# Side-chain preferences of a nanobody against an HTH merR-type protein

The target is an HTH merR-type domain-containing protein from Bacillota.

Target sequence: MTLLEMSREYGASAEIIHARVVELRAMERAQTDGEAARRLRRRVAELMPMWREMRELAALTARYYERSYHKNEKYTL

Starting nanobody, numbered sequentially along the chain: DVQLVESGGGLVQPGGSLRLSCAASGFTISSYSMGWFRQAPGKEREFIGAISANGGVTYYAVSEKGRFTISRDNSKNTLYLQMNSLRPEDTAVYYCAATVIPFGARSLDLYAYWGQGTLVTVSS

Predicted complex (target, then binder):
């Protein structure tokens, strides 16, 4: 698996996590039961660090891909 | 048509063992991390453990204490759960699920495909 392919997969994973967070927050806003609302907030809190990690990994792998590509271009030009 | 189907559940005595299977159709599990979950009567669905797409990484809920083992056979498109030293507290519906999140996730919110479940009853 290439660094570019890894970056795309981490980015896609971040989008999946973010979409779920948005959905859970909408469900929380619709809740009238305090216990149900607290459970939804806890689910969001569990997802947020995972989302952040996927975004960071996507950025990191993309940066290493760009550095490798630009090194090769410099020598061929 | 994407489907996950669990099998191997049933009635077992305390201290016994069961091996659950989760067969996938309509997609190949080799590109997915897989997880096992269970839901006891009156309780929320809880994480048991997860396995990476190539089978190289597994991890389990802390409460497992080494009684359960997750494995996969990508050539058969199948996920397994070996359960040993079963107790009445293990009585639940057991679910398999698939996610694109690397190494799986303990949050059920991150799994895209779910099976319908298989009932395991541990009766004293």
């Amino acid at each position: 698996m290439t660094l570019l392919e890894m970056s795309r997969e981490y980015g896609a994973s971040a989008e999946i996590i973010h979409a779920r967070v948005v959905e859970l927050r909408a469900m929380e806003r619709a809740q009238t039961d305090g216990e149900a609302a607290r459970r939804l907030r806890r689910r969001v809190a569990e997802l947020m660090p995972m989302w952040r990690e996927m975004r960071e990994l996507a950025a990191l792998t993309a940066r290493y891909y760009e550095r490798s590509y630009h090194k090769n271009e410099k020598y061929t030009l | 048509d994407v489907q996950l189907v669990e099998s191997g559940g049933g009635l077992v005595q305390p201290g016994g063992s069961l091996r659950l299977s989760c067969a996938a159709s309509g997609f190949t599990i080799s590109s997915y991390s897989m997880g096992w979950f269970r839901q006891a009567p009156g309780k929320e669905r809880e994480f048991i453990g997860a396995i990476s797409a190539n089978g190289g990484v597994t991890y389990y809920a802390v409460s497992e204490k080494g009684r359960f083992t997750i494995s996969r056979d990508n050539s058969k498109n199948t996920l397994y759960l070996q359960m040993n030293s079963l107790r009445p507290e293990d009585t639940a519906v057991y679910y398999c699920a698939a996610t694109v999140i690397p190494f799986g996730a303990r949050s059920l919110d991150l799994y895209a495909y779910w099976g319908q479940g298989t009932l395991v009853t541990v009766s004293s």

All structures and effects described here come from computational prediction, and none has been confirmed by experiment.

## CDR2 and the target's N-terminus

The first mutant changes Asn54 to Ile in the binder's CDR2, where the asparagine makes no consistent contact with the target. Predicted affinity rises sharply. Ile54 lies against target Met1 and Glu9, and the contacts of CDR3 shift as well: Ile101 reaches target Ile16, Phe103 meets target Glu9, and Asp109 gains a backbone hydrogen bond to target Arg20, while Pro102 leaves target Tyr10. A nonpolar side chain probably suits the methionine better than an amide does and may help seat the neighbouring loop. This mutant becomes the parent sequence, the background for further substitutions.

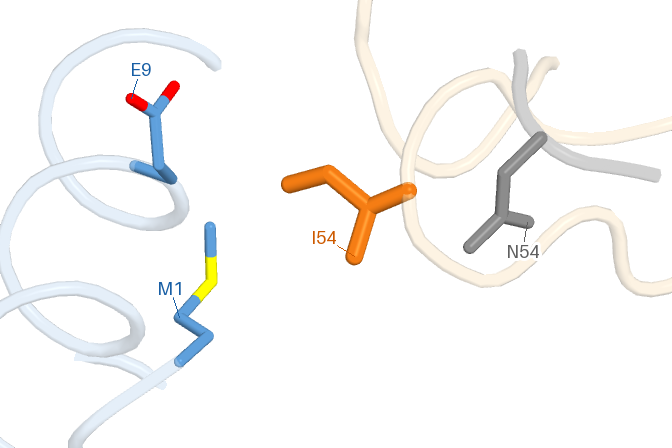
Asn54 to Ile beside target Met1 and Glu9, with the old side chain in gray, the new one in orange and target residues in blue. Only one of the repeated predictions is pictured each time, with dashes for its possible hydrogen bonds; a bond that most other predictions lack is treated as absent in the text.

## CDR3 and the target's helices

In CDR3, Arg106 to Val replaces a residue that has no steady partner on the target. The substitution is predicted to weaken binding greatly, and the nanobody can no longer be placed with confidence. Direct contacts do not explain this, although the arginine may support the shape of the loop.

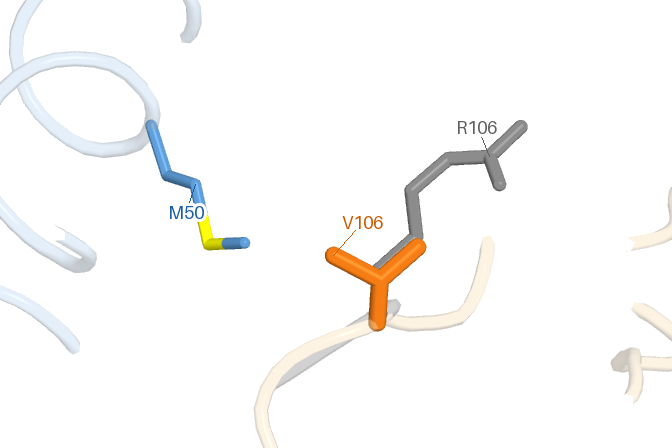
Arg106 to Val, shown with target Met50.

Binder Leu110 rests on Ile17, Leu47 and Met50, a hydrophobic patch on the target's helices. Changing Leu110 to Thr is expected to hurt severely. No reliable arrangement of the complex emerges, plausibly because threonine is too short and too polar to cover the patch.

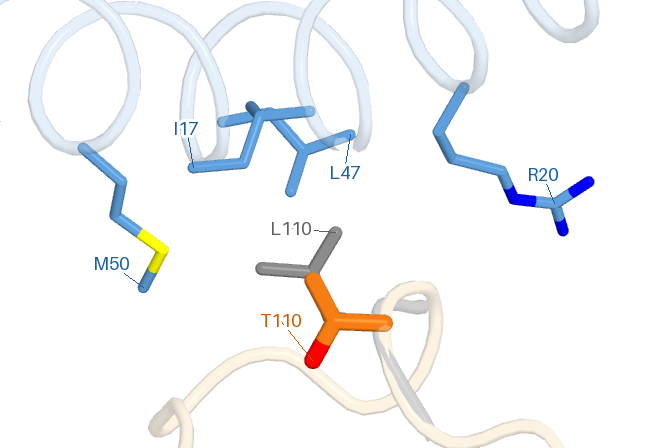
Leu110 to Thr among target Ile17, Arg20, Leu47 and Met50.

Phe103 to Ala removes a CDR3 ring that lies against target Glu9 and Tyr10. This mutant comes out far behind in the prediction, with its position on the target uncertain. A methyl group presumably cannot replace the broad surface that the ring presents to the helix.

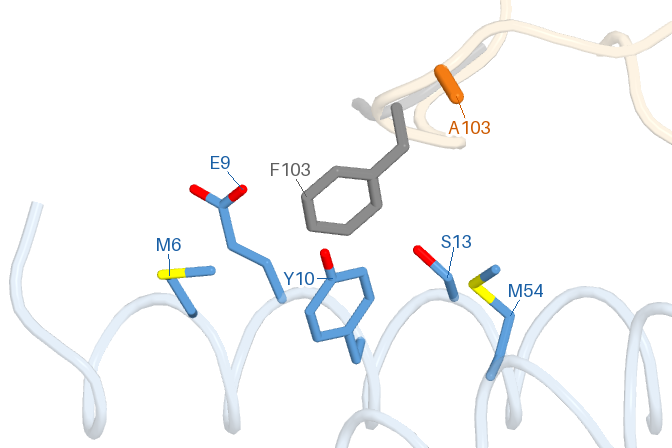
Phe103 to Ala, with target Met6, Glu9, Tyr10, Ser13 and Met54.

Arg106 to Tyr puts an aromatic ring in place of the binder arginine that lacks a consistent target contact. Predicted affinity falls steeply, and the binding geometry is unresolved. Since a small branched residue and a large aromatic one fare alike, the loop may depend on the charge or flexibility of arginine.

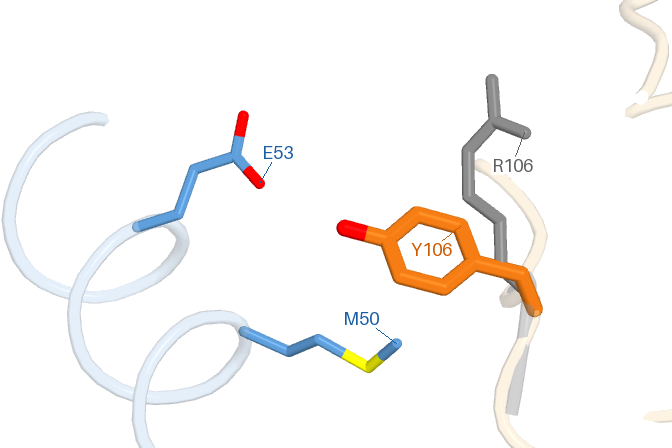
Arg106 to Tyr, shown with target Met50 and Glu53.

The adjacent binder residue, Ser107, only grazes target Leu47 and Met50. Changing Ser107 to Met is predicted to weaken binding substantially and leaves no dependable model of the complex. Although methionine is chemically suited to these neighbours, there may be room here only for a small residue.

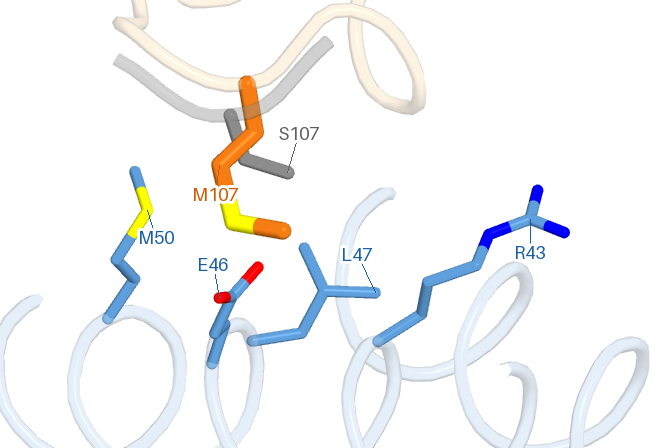
Ser107 to Met near target Arg43, Glu46, Leu47 and Met50.

## The periphery of the interface

The parent sequence still carries only the substitution at position 54, where isoleucine touches target Met1 and Glu9. With Ile54 changed to Phe, the mutant comes out behind in the prediction. The ring keeps Met1, but target Glu9 loses its contacts with binder residues 54, 102 and 103, while Phe103 gains target Met54. The added bulk seems to shift how both loops sit.

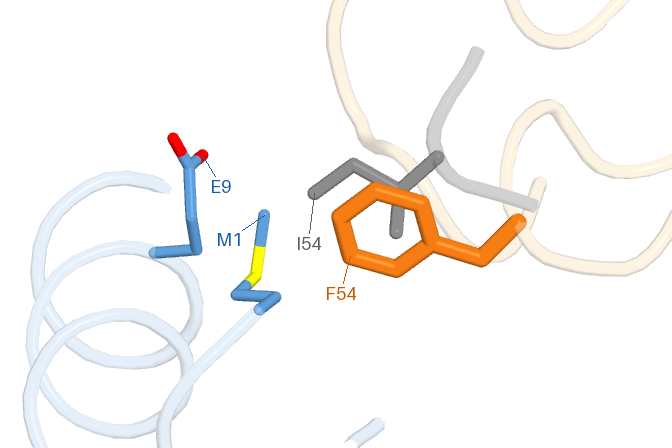
Ile54 to Phe beside target Met1 and Glu9.

Leu108 to Glu introduces a charge at a CDR3 position with no steady target contact. The substitution is expected to help, and Glu108 joins Ile54 in the parent sequence. The glutamate finds no partner either, and Ile54 loses its contact with target Glu9, so the contacts do not account for the gain. An acid may suit an exposed position better than leucine, or complement the target's arginines from a distance.

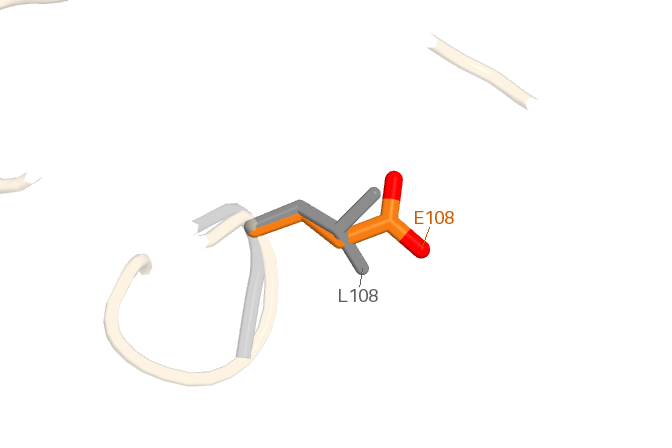
Leu108 to Glu, with no target residue close enough to be drawn.

Ala112 to Asp adds another acid to CDR3, also at a position that does not engage the target. Here predicted affinity falls a long way. Asp112 makes no steady contact itself, but binder Asp109 no longer nestles against target Arg20 and Leu47, and Pro102 parts from target Glu9. The likely cause is a disturbed loop, which suggests that the value of a negative charge depends on its placement.

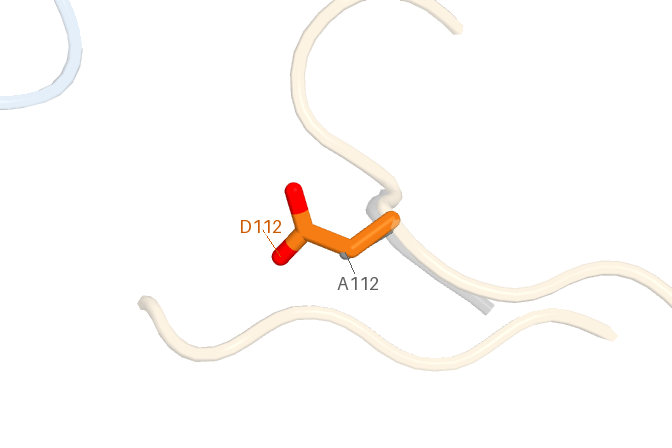
Ala112 to Asp, with no target residue in drawing range.

In CDR2, Ile54 to Leu exchanges a side chain that now touches only target Met1 for its isomer. The prediction puts this mutant far behind the parent sequence. Leu54 also touches Met1, so the contacts offer no explanation. Taken with asparagine and phenylalanine, the result hints that the β-branched shape of isoleucine matters beyond its hydrophobicity.

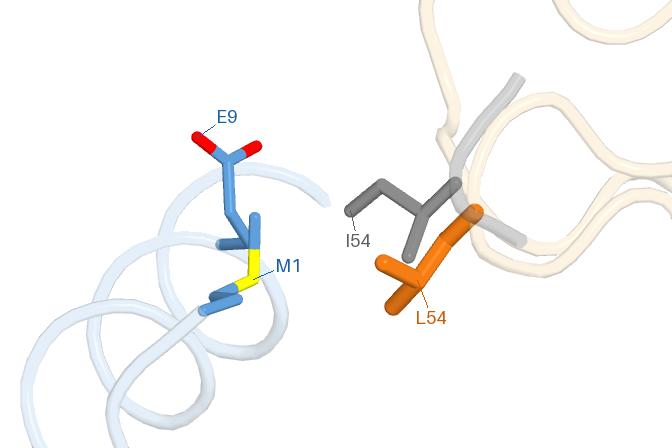
Ile54 to Leu beside target Met1 and Glu9.

## The hydrophobic patch and its surroundings

Ile101 to Val shortens by one carbon a CDR3 side chain that sits against target Ile16 and Ile17. The change is expected to hurt considerably. Val101 retains Ile16 but not Ile17, and the salt bridge from framework Glu44 to target Arg42 disappears, although Ile54 regains target Glu9. The extra carbon appears necessary to span both target isoleucines.

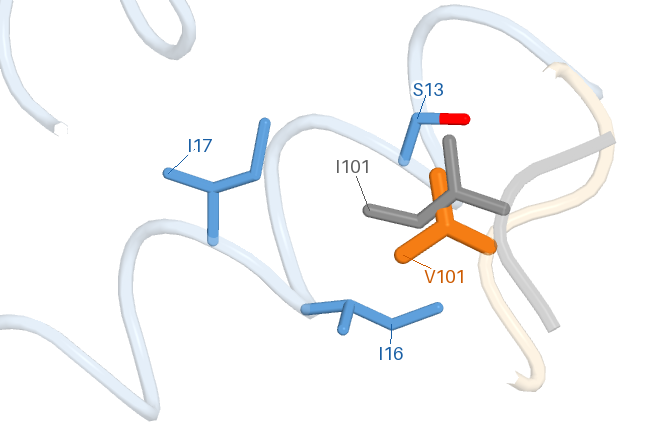
Ile101 to Val, with target Ser13, Ile16 and Ile17.

In the current parent sequence, Leu110 contacts target Ile17, Arg20, Leu47 and Met50. Changing Leu110 to Glu is predicted to weaken binding greatly, and no trustworthy placement of the nanobody results. An acid could in principle pair with Arg20, but the cost of burying a charge among nonpolar side chains probably dominates.

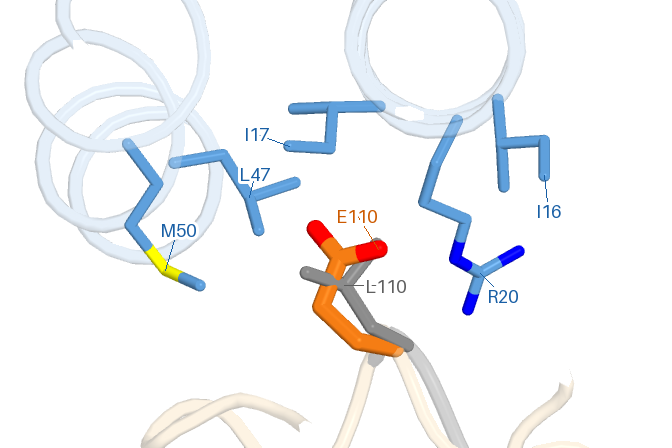
Leu110 to Glu among target Ile16, Ile17, Arg20, Leu47 and Met50.

Val57 to Arg alters a CDR2 residue with no consistent target contact. Predicted affinity rises, and Arg57 is carried forward with Ile54 and Glu108. The arginine has no steady partner on the target, but binder Ile101 now reaches target Met50. The benefit therefore seems indirect, perhaps arising from a more polar CDR2 surface or a small adjustment of the loops.

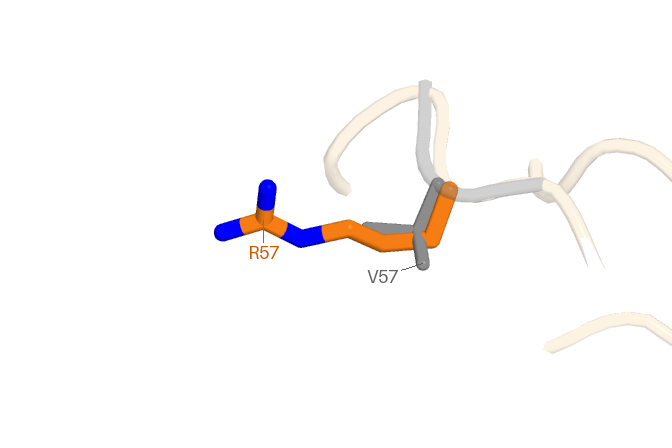
Val57 to Arg, with no target residue near enough to show.

Gly104 to Ala adds a methyl group where CDR3 just brushes target Met50. The mutant comes out far behind in the prediction. Ala104 remains at the fringe of Met50, while binder Ile101 trades that residue for target Ser13. Glycine permits backbone angles that are unfavourable for alanine, and the loop may need such a turn here.

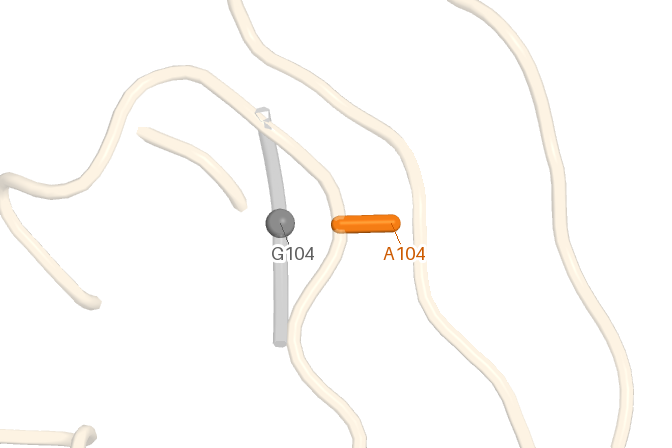
Gly104 to Ala, with no target residue drawn.

Leu110 to Val keeps a hydrocarbon at the binder position that now lies against target Ile17 and Leu47. Predicted affinity drops sharply. Val110 only skims target Ile17, Leu47 and Met50, and Ile101 again exchanges target Met50 for Ser13. Alongside the threonine and glutamate mutants, this suggests that nonpolar character is insufficient without the reach of leucine.

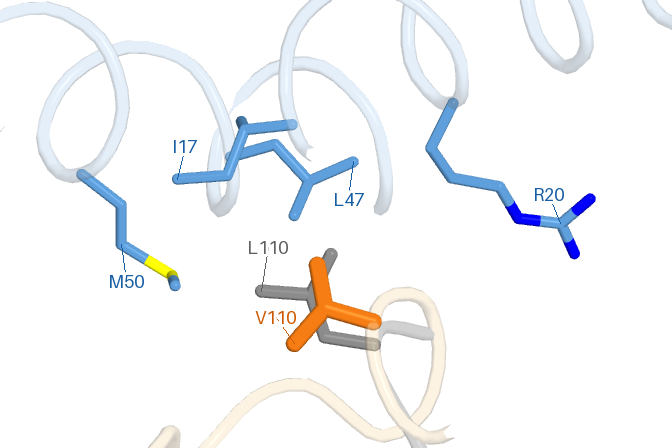
Leu110 to Val among target Ile17, Arg20, Leu47 and Met50.

## Aromatic, charged and aliphatic contacts of CDR3

Phe103 to Tyr adds a hydroxyl to a binder ring that is now surrounded by target Glu9, Tyr10, Ser13 and Met54. The substitution is expected to hurt a great deal. Tyr103 keeps only Tyr10, and Ile101 loses target Ile17 and Met50, although Leu110 picks up the methionine. The site seems closely fitted to phenylalanine, with alanine leaving it empty and the hydroxyl displacing the ring.

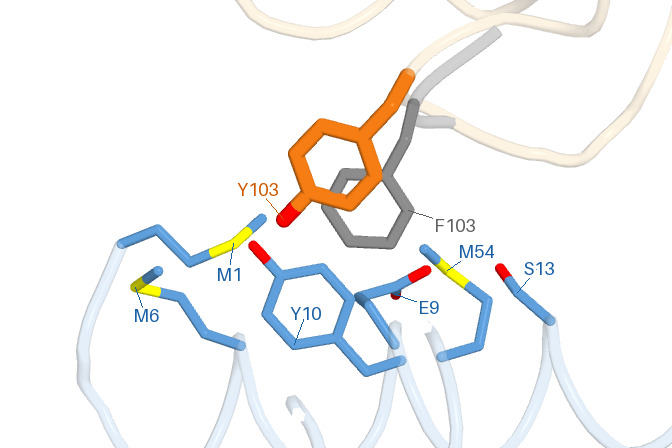
Phe103 to Tyr, with target Met1, Met6, Glu9, Tyr10, Ser13 and Met54.

Binder Asp109 forms salt bridges with target Arg20 and Arg43 and also lies against Arg20 and Leu47. When Asp109 is changed to Leu, predicted affinity falls far below that of the parent sequence. The complex has no well-defined arrangement, most likely because leucine, whatever it might offer Leu47, cannot pair with the two arginines.

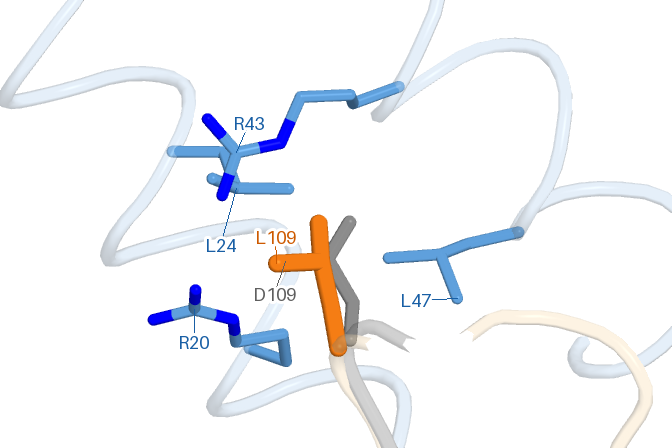
Asp109 to Leu near target Arg20, Leu24, Arg43 and Leu47.

Ile101 to Val recurs in the parent sequence that carries Arg57, where the isoleucine touches target Ile16, Ile17 and Met50. It is again predicted to weaken binding greatly. Valine holds only Ile16, and a new contact between Leu110 and target Met50 does not compensate. The agreement between the two backgrounds supports a need for the longer side chain.

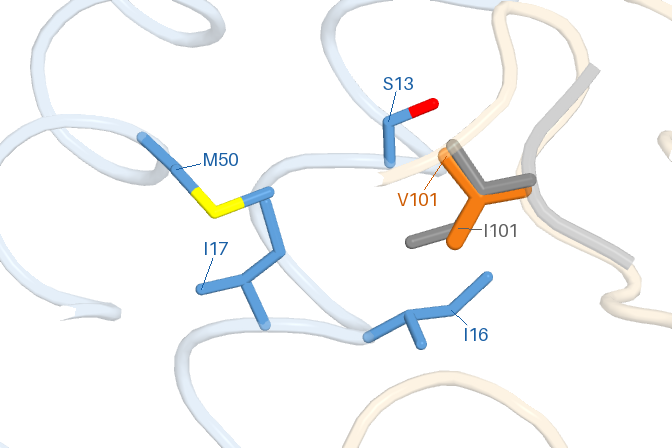
Ile101 to Val, with target Ser13, Ile16, Ile17 and Met50.

## What the target asks of a binder

The best design of the series combines Asn54 to Ile, Val57 to Arg and Leu108 to Glu, and it comes out far ahead of the starting nanobody in the prediction, with a confidently modelled interface.

Its sequence is: DVQLVESGGGLVQPGGSLRLSCAASGFTISSYSMGWFRQAPGKEREFIGAISAIGGRTYYAVSEKGRFTISRDNSKNTLYLQMNSLRPEDTAVYYCAATVIPFGARSEDLYAYWGQGTLVTVSS

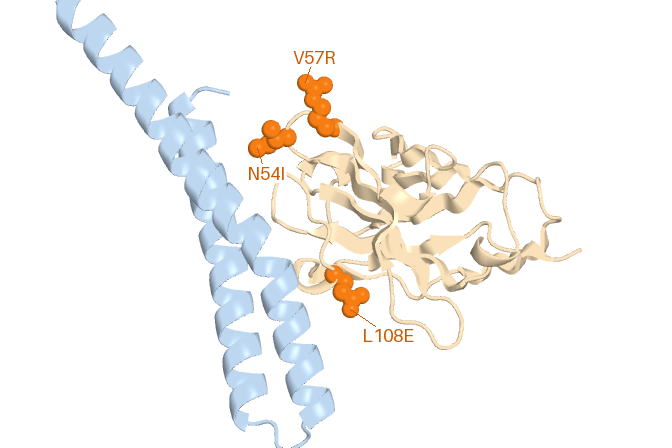
The whole final complex, with the target in pale blue, the binder in pale orange and the side chains that differ from the start as orange spheres.

The predictions favour an interface carried by CDR3, with closely fitted nonpolar side chains against the target's helices. Ile101 covers target Ile16, Ile17 and Met50, and Leu110 reaches target Ile17 and Leu47. Position 103 prefers a plain phenyl ring among target Glu9, Tyr10, Ser13 and Met54, with Pro102 beside it on Glu9. The target's arginines are met by acids, Asp109 pairing with Arg20 and Arg43 and framework Glu44 with Arg42, although neither Glu44 nor Pro102 is tested by substitution. In CDR2, isoleucine is the best of the residues tried at position 54, against target Met1. Away from direct contact, the predictions prefer the charged Arg57 and Glu108 to the hydrophobic residues they replace.

The same predictions argue against shortening binder residues 101, 103 or 110, adding polarity at 103 or 110, and replacing the acid at 109 with a hydrocarbon. They also favour keeping Gly104, Arg106, Ser107 and Ala112, which have little or no contact with the target but may hold CDR3 in the shape that its contacts require.